User: Which surface of the bacterial ribonuclease P protein component does this nanobody cover?

Target: MNSSSISSDSDNLDFKKLLKIGRKFRIKGIDIFFNENKNIKRFKLGVIVSKKVSNLAVVRNRQRRLIKEIVRLDFTDLYNKEFLFLVKKDILDLDFNRIRKELSIFRKHITDEKTNTKITTNSD

Starting nanobody: QVQLVESGGGLVQAGGSLRLSCAASRSSISLYEMGWYRQAPGKQRELVADIDIVGDADYADSVKGRFTIARDNAKNTAYLQMNSLKPEDTAVYYCNAFRGLGGDEELWGQGTQVTVSS

Structure prediction before any mutation:
Amino acid sequence: MNSSSISSDSDNLDFKKLLKIGRKFRIKGIDIFFNENKNIKRFKLGVIVSKKVSNLAVVRNRQRRLIKEIVRLDFTDLYNKEFLFLVKKDILDLDFNRIRKELSIFRKHITDEKTNTKITTNSD
Amino acid sequence: QVQLVESGGGLVQAGGSLRLSCAASRSSISLYEMGWYRQAPGKQRELVADIDIVGDADYADSVKGRFTIARDNAKNTAYLQMNSLKPEDTAVYYCNAFRGLGGDEELWGQGTQVTVSS
């Protein structure tokens, strides 16, 4: 059995940090870890597809492509963000439209936090 | 090169307990799902237990309630606590690390023998 090697831990440091101390949001089929990062103009996304989703690499890669496409279409006007999506086995219970709806719940959560911050500074 | 080293195997009487350890070197397991597989003579290798990066564990039906998988990212180690051992649990146990970030990476230990006598 050949094993592949990974590069040094520094290549994955941002995602390790998100997992340890990032903010957490859960939707059906995906655990989401996120934070602000001023070094990123728009956003950085990591997508981890669990082996529990499928033993077949083709199935896992399809889920990666599907999620990245939804993010490309729907996650607009986001700045200084980093996200780590942990895709769980429940994702296979969902079709494209349902996954998109679940991700929209997270997208709205991020937007509502931004709006709430503006409200706290309003004295007019 | 990342290596996984299992330890804690051995000979034990039925009803006994063993704790297997899987230590990773030179790389953190924080972004890896950790798993234990076993292979008995003449049988295919089978998943025994796995634990994802947030600590959610799954077990084969044959070991539920008797085996517990755990991870300790600070010690870079995964564990399999095996209680109420049966002769049917006799196998070589293999540690597995899987990372599905952006693509797939899978690493295997060389295995540790567990033998459960009547």

Reply: It covers a hydrophobic patch and a neighboring basic area. Target Phe15 and Leu19, on a helix, form the patch with strand residues Phe33, Ile48 and Leu86. The positive charge comes from target Lys51, Lys52, Arg60 and Arg64, in helices beyond the loop residue Ser50. Numbering is sequential along each chain, with no antibody scheme. All structures here are computed, and every verdict on binding comes from a predicted interface score rather than a measurement.

User: What happens with F98D and G103D in the binder's CDR3?

Reply: Predicted affinity falls, so the starting design remains the incumbent. Binder Phe98 lies against target Lys51 and Arg60, while Asp98 keeps the lysine contact and forms a salt bridge with the arginine. However, binder Asp103 loses the glycine's backbone hydrogen bond to target Arg64, and binder Asp104 loses its salt bridge there. Extra negative charge does not automatically suit a basic surface.

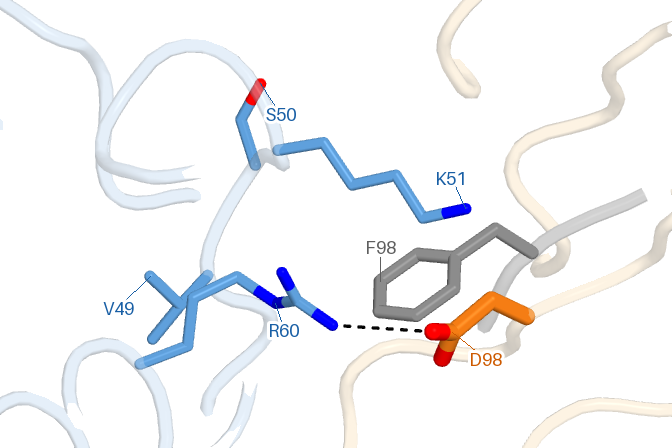
F98D near target Lys51 and Arg60, with the old side chain gray, the new one orange and target residues blue. In every panel, a dashed line is a polar contact in that particular model; a bond that most other predictions lack is treated as absent in the text.

User: How about R99Q with G102W, in the same loop?

Reply: The calculation disfavors this variant. Binder Gln99 drops the arginine's hydrogen bond to target Asn12. Binder Trp102 reaches target Phe15 but gives up the glycine's backbone bond with target Val47. A bulky residue may fit this stretch poorly, though either mutation could be responsible.

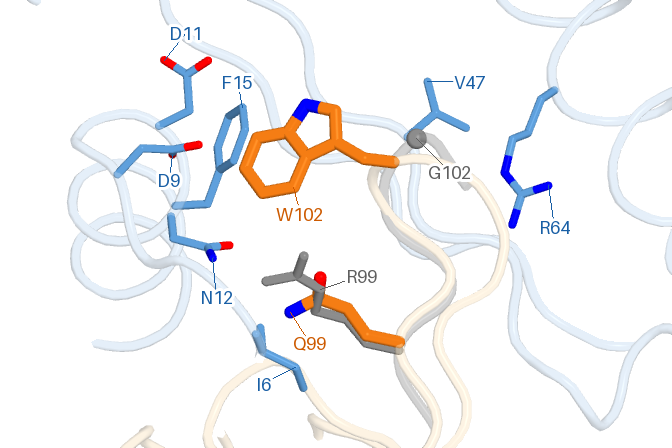
G102W and R99Q with target Asn12, Phe15 and Val47.

User: And D58L in CDR2, together with G102A?

Reply: That pair is far inferior by the score. Binder Leu58 still touches target Lys52 but cannot form the aspartate's salt bridge. Binder Ala102 only grazes target Val47 and Arg64, without the glycine's backbone bond. Lost charge pairing and reduced loop freedom are both plausible causes.

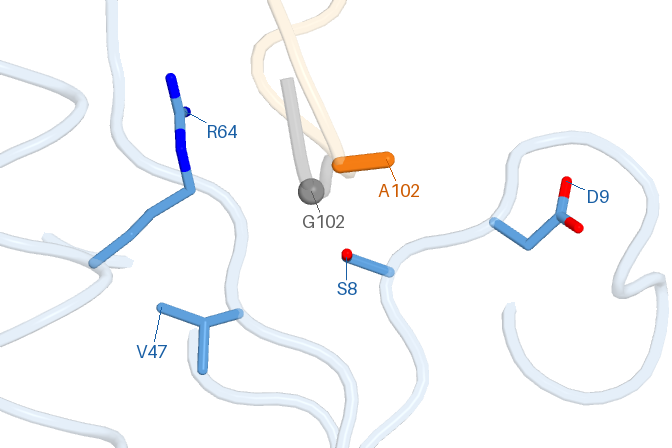
G102A beside target Val47 and Arg64.

User: What do Y32W in CDR1 and R99S do?

Reply: They are predicted to be harmless, but the incumbent stays. Binder position 32 loses a marginal contact with target Ile6, and position 99 its hydrogen bond to target Asn12. The backbone bonds from binder Gly102 and Gly103 also disappear, which suggests that these are dispensable.

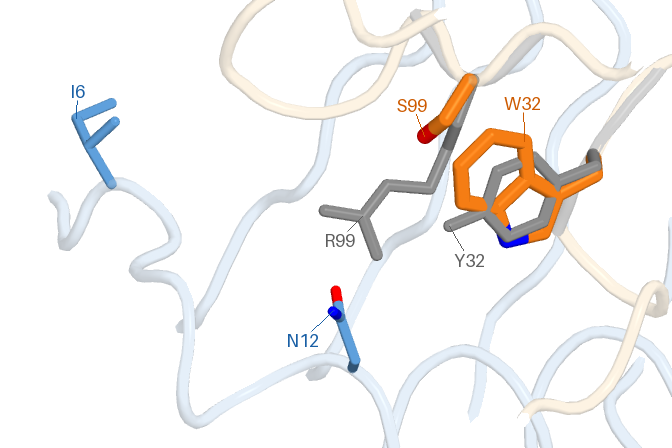
R99S and Y32W with target Ile6 and Asn12.

User: What about E105F and L107S, toward the end of CDR3?

Reply: Predicted affinity is about the same, and neither is kept. Binder Glu105 rests against target Ile6, whereas Phe105 finds no lasting partner. Binder position 107 has none before or after, so both sites look peripheral.

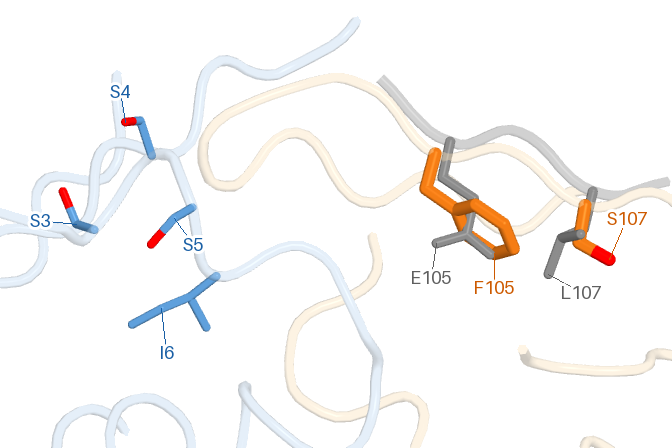
E105F and L107S with target Ser3 through Ile6.

User: How does S30I with F98L compare?

Reply: It is roughly level with the incumbent, which stays. In CDR1, binder Ile30 extends the serine's contact with target Lys16 to target Leu19 and Lys20. Binder Leu98 holds on to target Lys51 but leaves Arg60. A gain may offset a loss, or both may matter little.

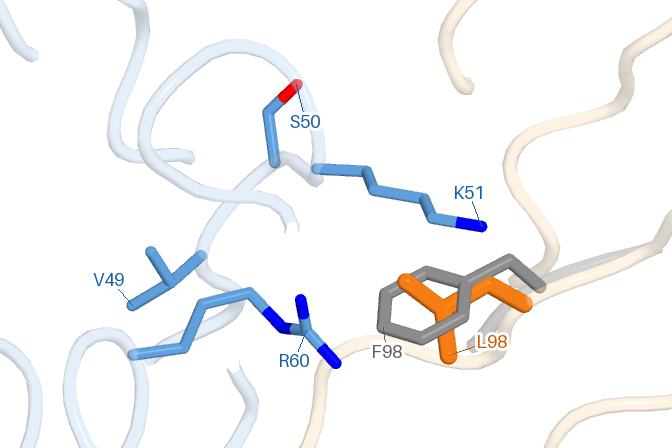
F98L near target Lys51 and Arg60.

User: Suppose CDR3 takes L101N and D104S?

Reply: The calculation shows no real preference, so they are not carried forward. Binder Asn101 touches target Phe15 and Ile48, as the leucine does. Binder Ser104 replaces salt bridges to target Arg60 and Arg64 with a hydrogen bond to Arg60. Apparently neither original side chain is essential.

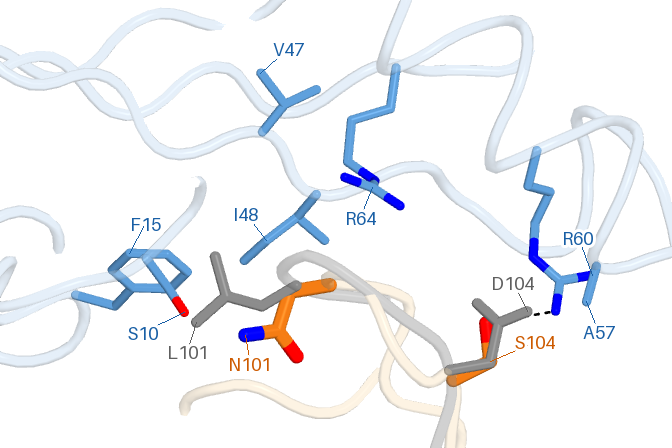
L101N and D104S with target Phe15, Ile48, Arg60 and Arg64.

User: What follows from S28Y and E33L in CDR1?

Reply: Predicted affinity falls sharply. Binder Glu33 hydrogen-bonds to target Ser50 and the backbone of target Lys51. A leucine side chain cannot do this, and Leu33 merely brushes that lysine. Binder Tyr28 keeps the contact with target Lys16 and adds Leu13, so the missing polar bonds seem the likelier cause.

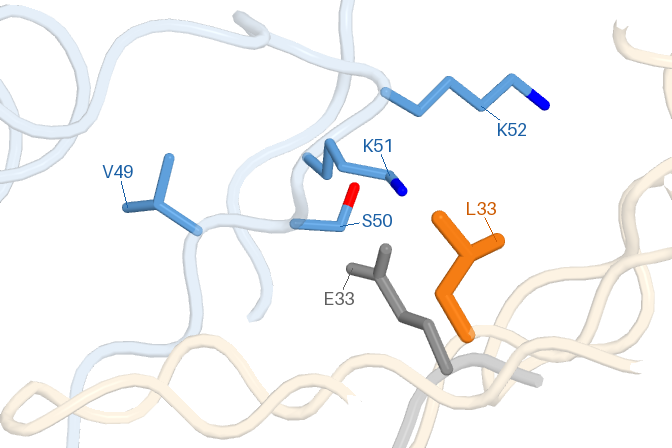
E33L beside target Ser50, Lys51 and Lys52.

User: And S28R with L101F?

Reply: This variant is about equal by the score and does not replace the incumbent. Binder Arg28 loses the serine's contact with target Lys16. Binder Phe101 meets target Phe15 and Ile48 much as leucine does, with no evident reward for the larger ring.

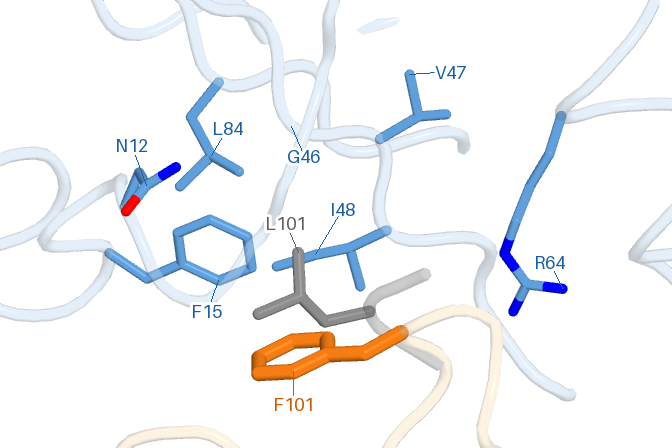
L101F near target Phe15, Gly46 and Ile48.

User: What does R99Y with L101M give?

Reply: Predicted affinity rises, and this variant becomes the incumbent. Binder Tyr99 preserves the hydrogen bond to target Asn12 and also packs against that residue. Binder Met101 retains target Phe15 and Ile48, and binder Leu31 now reaches Ile48 too. Better packing around the hydrophobic patch may explain the gain, although the credit cannot be divided between the mutations.

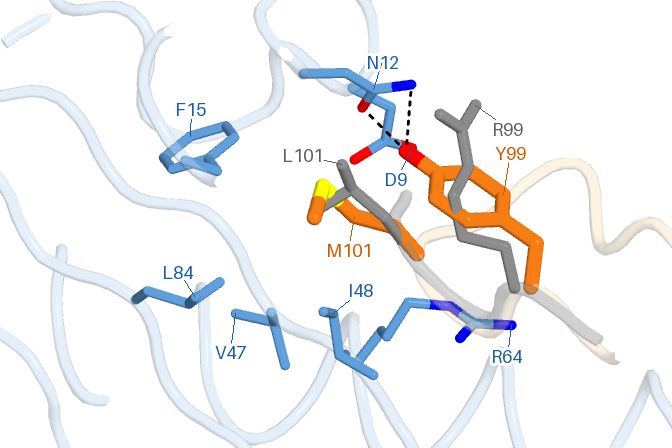
L101M and R99Y with target Asn12, Phe15 and Ile48.

User: On that background, what about E33Q and F98Y?

Reply: They are predicted to weaken binding and are dropped. Binder Gln33 keeps the hydrogen bonds to target Ser50 and Lys51 but no longer packs against the serine. Binder Tyr98 adds hydrogen bonds to target Arg60 and Arg64. The contacts alone hardly explain the decline; losing a negative charge near the target lysines may matter.

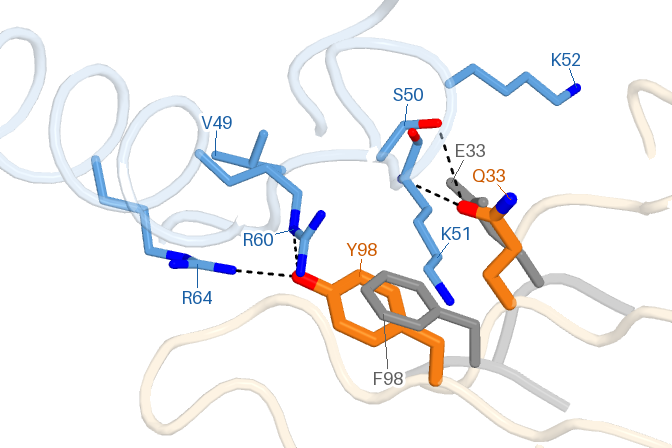
F98Y and E33Q with target Ser50, Lys51, Arg60 and Arg64.

User: How do E33D and V54P fare?

Reply: The pair is inferior by the score. Binder Asp33 retains the charge and the bond to target Ser50, but seems too short to reach the backbone of target Lys51. In CDR2, binder Pro54 touches target Leu86 while losing the valine's contact with target Phe33. Either loss could contribute.

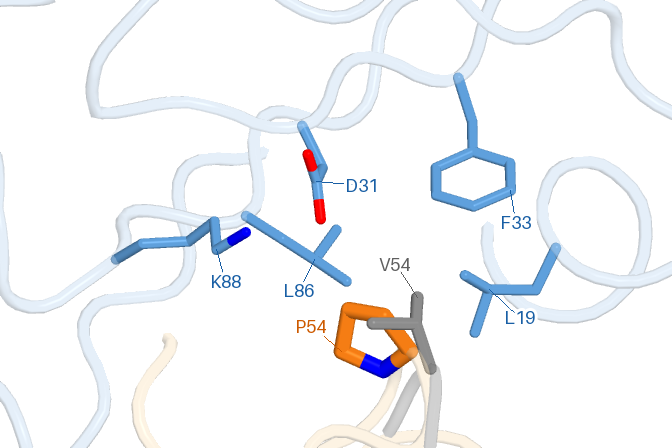
V54P near target Phe33 and Leu86.

User: What happens with D52G and M101G?

Reply: The calculation favors this variant, making it the incumbent. Binder Gly52 gives up a CDR2 salt bridge to target Lys88, and binder Gly101 only skims the target where methionine sits against Phe15 and Ile48. Meanwhile, binder Ile53 gains contact with target Ile48. These changes are mostly losses and do not readily explain the result. Perhaps the glycines let the loops settle with less strain.

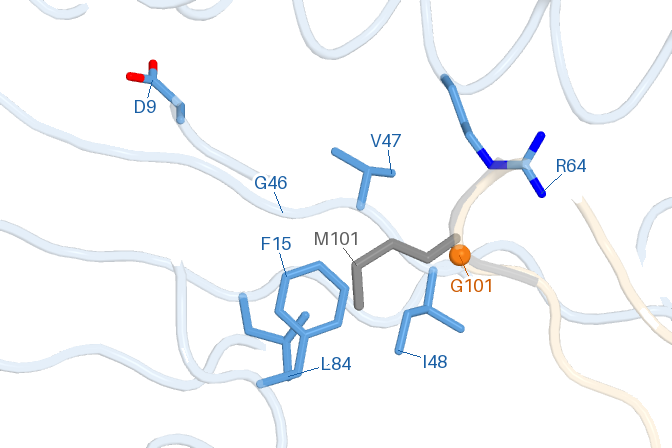
M101G with target Phe15, Val47, Ile48 and Arg64.

User: From there, what is the effect of D50K and Y99F?

Reply: They are predicted to be very harmful. In CDR2, binder Asp50 forms a salt bridge with target Lys52, and Lys50 puts a like charge against it instead. Binder Tyr99, by now only lightly touching the target, becomes a phenylalanine that rests on target Ile48. The charge reversal is the more likely cause.

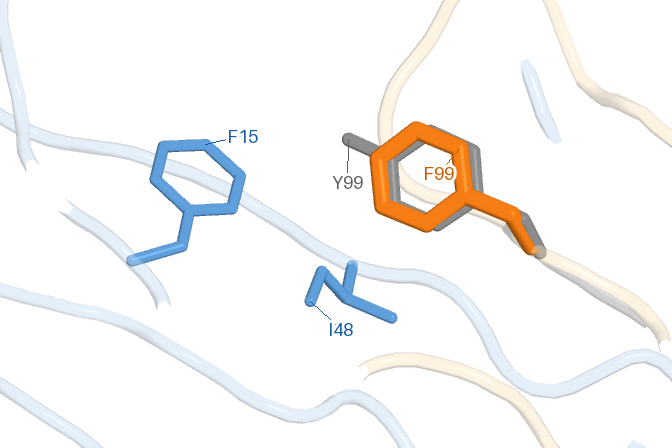
Y99F beside target Phe15 and Ile48.

User: And E33N combined with F98Q?

Reply: Predicted affinity falls steeply. In the incumbent, binder Glu33 and Phe98 together engage target Ser50, Lys51 and Arg60. The variant cannot be placed reliably on the target, so its contacts are unknown. Disturbing both residues may remove too much support around target Lys51.

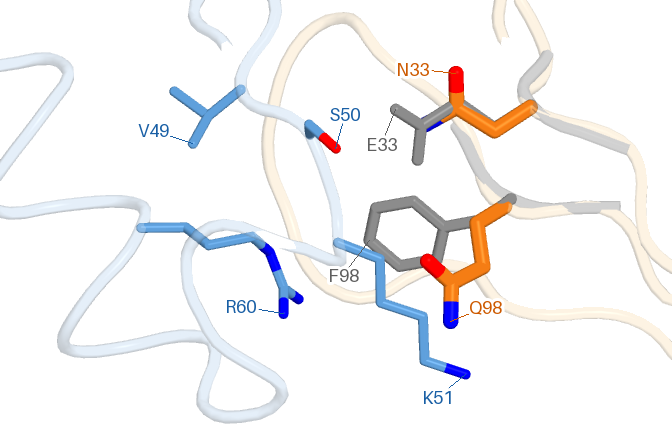
F98Q and E33N near target Ser50, Lys51 and Arg60, with the variant laid onto the incumbent's pose.

User: What about L31E with E33T?

Reply: This variant is strongly disfavored by the calculation, and the incumbent stands. Binder Glu31 keeps the leucine's contact with target Phe15 but loses Lys16, binder Thr33 has no stable partner, and the nanobody shifts position. Placing a charge against a hydrophobic ring may compound the loss of the Glu33 hydrogen bonds.

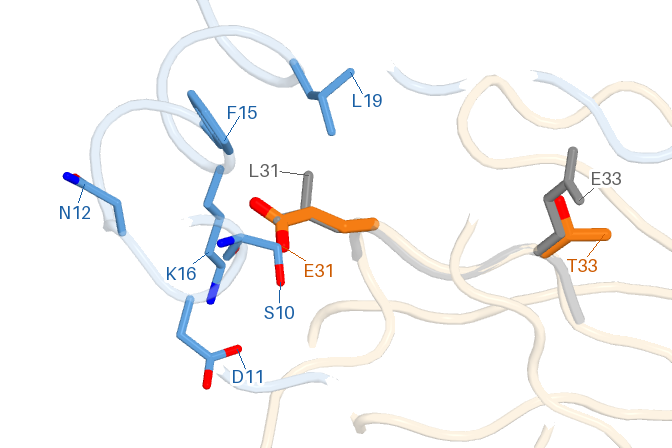
L31E and E33T with target Phe15, Lys16 and Leu19, with the old binder laid onto the new pose.

User: Which design is best overall?

Reply: It carries D52G, R99Y and L101G, the last reached by way of methionine. It is far superior to the start by the score, and its interface is predicted with confidence.

Final nanobody: QVQLVESGGGLVQAGGSLRLSCAASRSSISLYEMGWYRQAPGKQRELVADIGIVGDADYADSVKGRFTIARDNAKNTAYLQMNSLKPEDTAVYYCNAFYGGGGDEELWGQGTQVTVSS

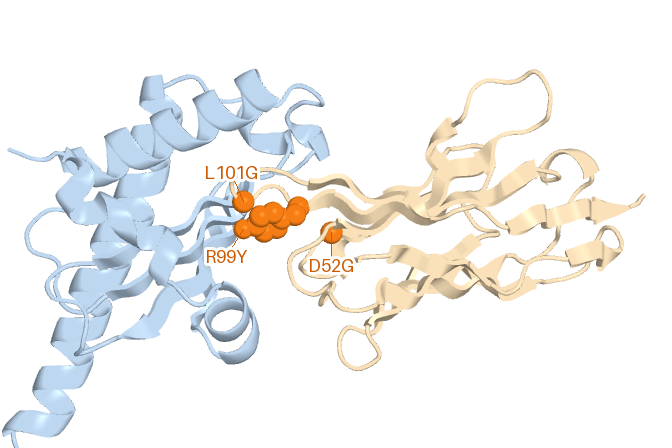
The whole final complex, with the target pale blue, the binder pale orange and side chains that differ from the start as orange spheres.

User: So what does this target want from a binder?

Reply: The predictions favor well-placed acidic residues facing its basic area. The clearest case is binder Glu33, with the charge and reach to engage target Ser50 and the Lys51 backbone. Every variant replacing it is disfavored, although each also carries another mutation. Binder Asp50 and Asp58 pair with target Lys52, and binder Glu106 with target Lys51. Binder Asp104 pairs with target Arg60 and Arg64, though serine appears tolerable there.

On the hydrophobic patch, the favored design uses nonpolar binder residues: Leu31 against target Phe15, Ile53 against target Leu19, Ile48 and Leu86, and Val54 against target Phe33. In the binder's CDR3, Phe98 lies along target Lys51 and Arg60, with leucine apparently acceptable, and Gly100 bonds through its backbone to target Val49 and Arg64. The preferred combination also includes binder Tyr99, Gly52 and Gly101, so position 101 seems to need no bulk.

The predictions argue against replacing binder Glu33, removing or reversing the charges facing target Lys52, enlarging binder Gly102, or adding acids at binder positions 31, 98 and 103. Each of these cautions is an inference from paired mutations.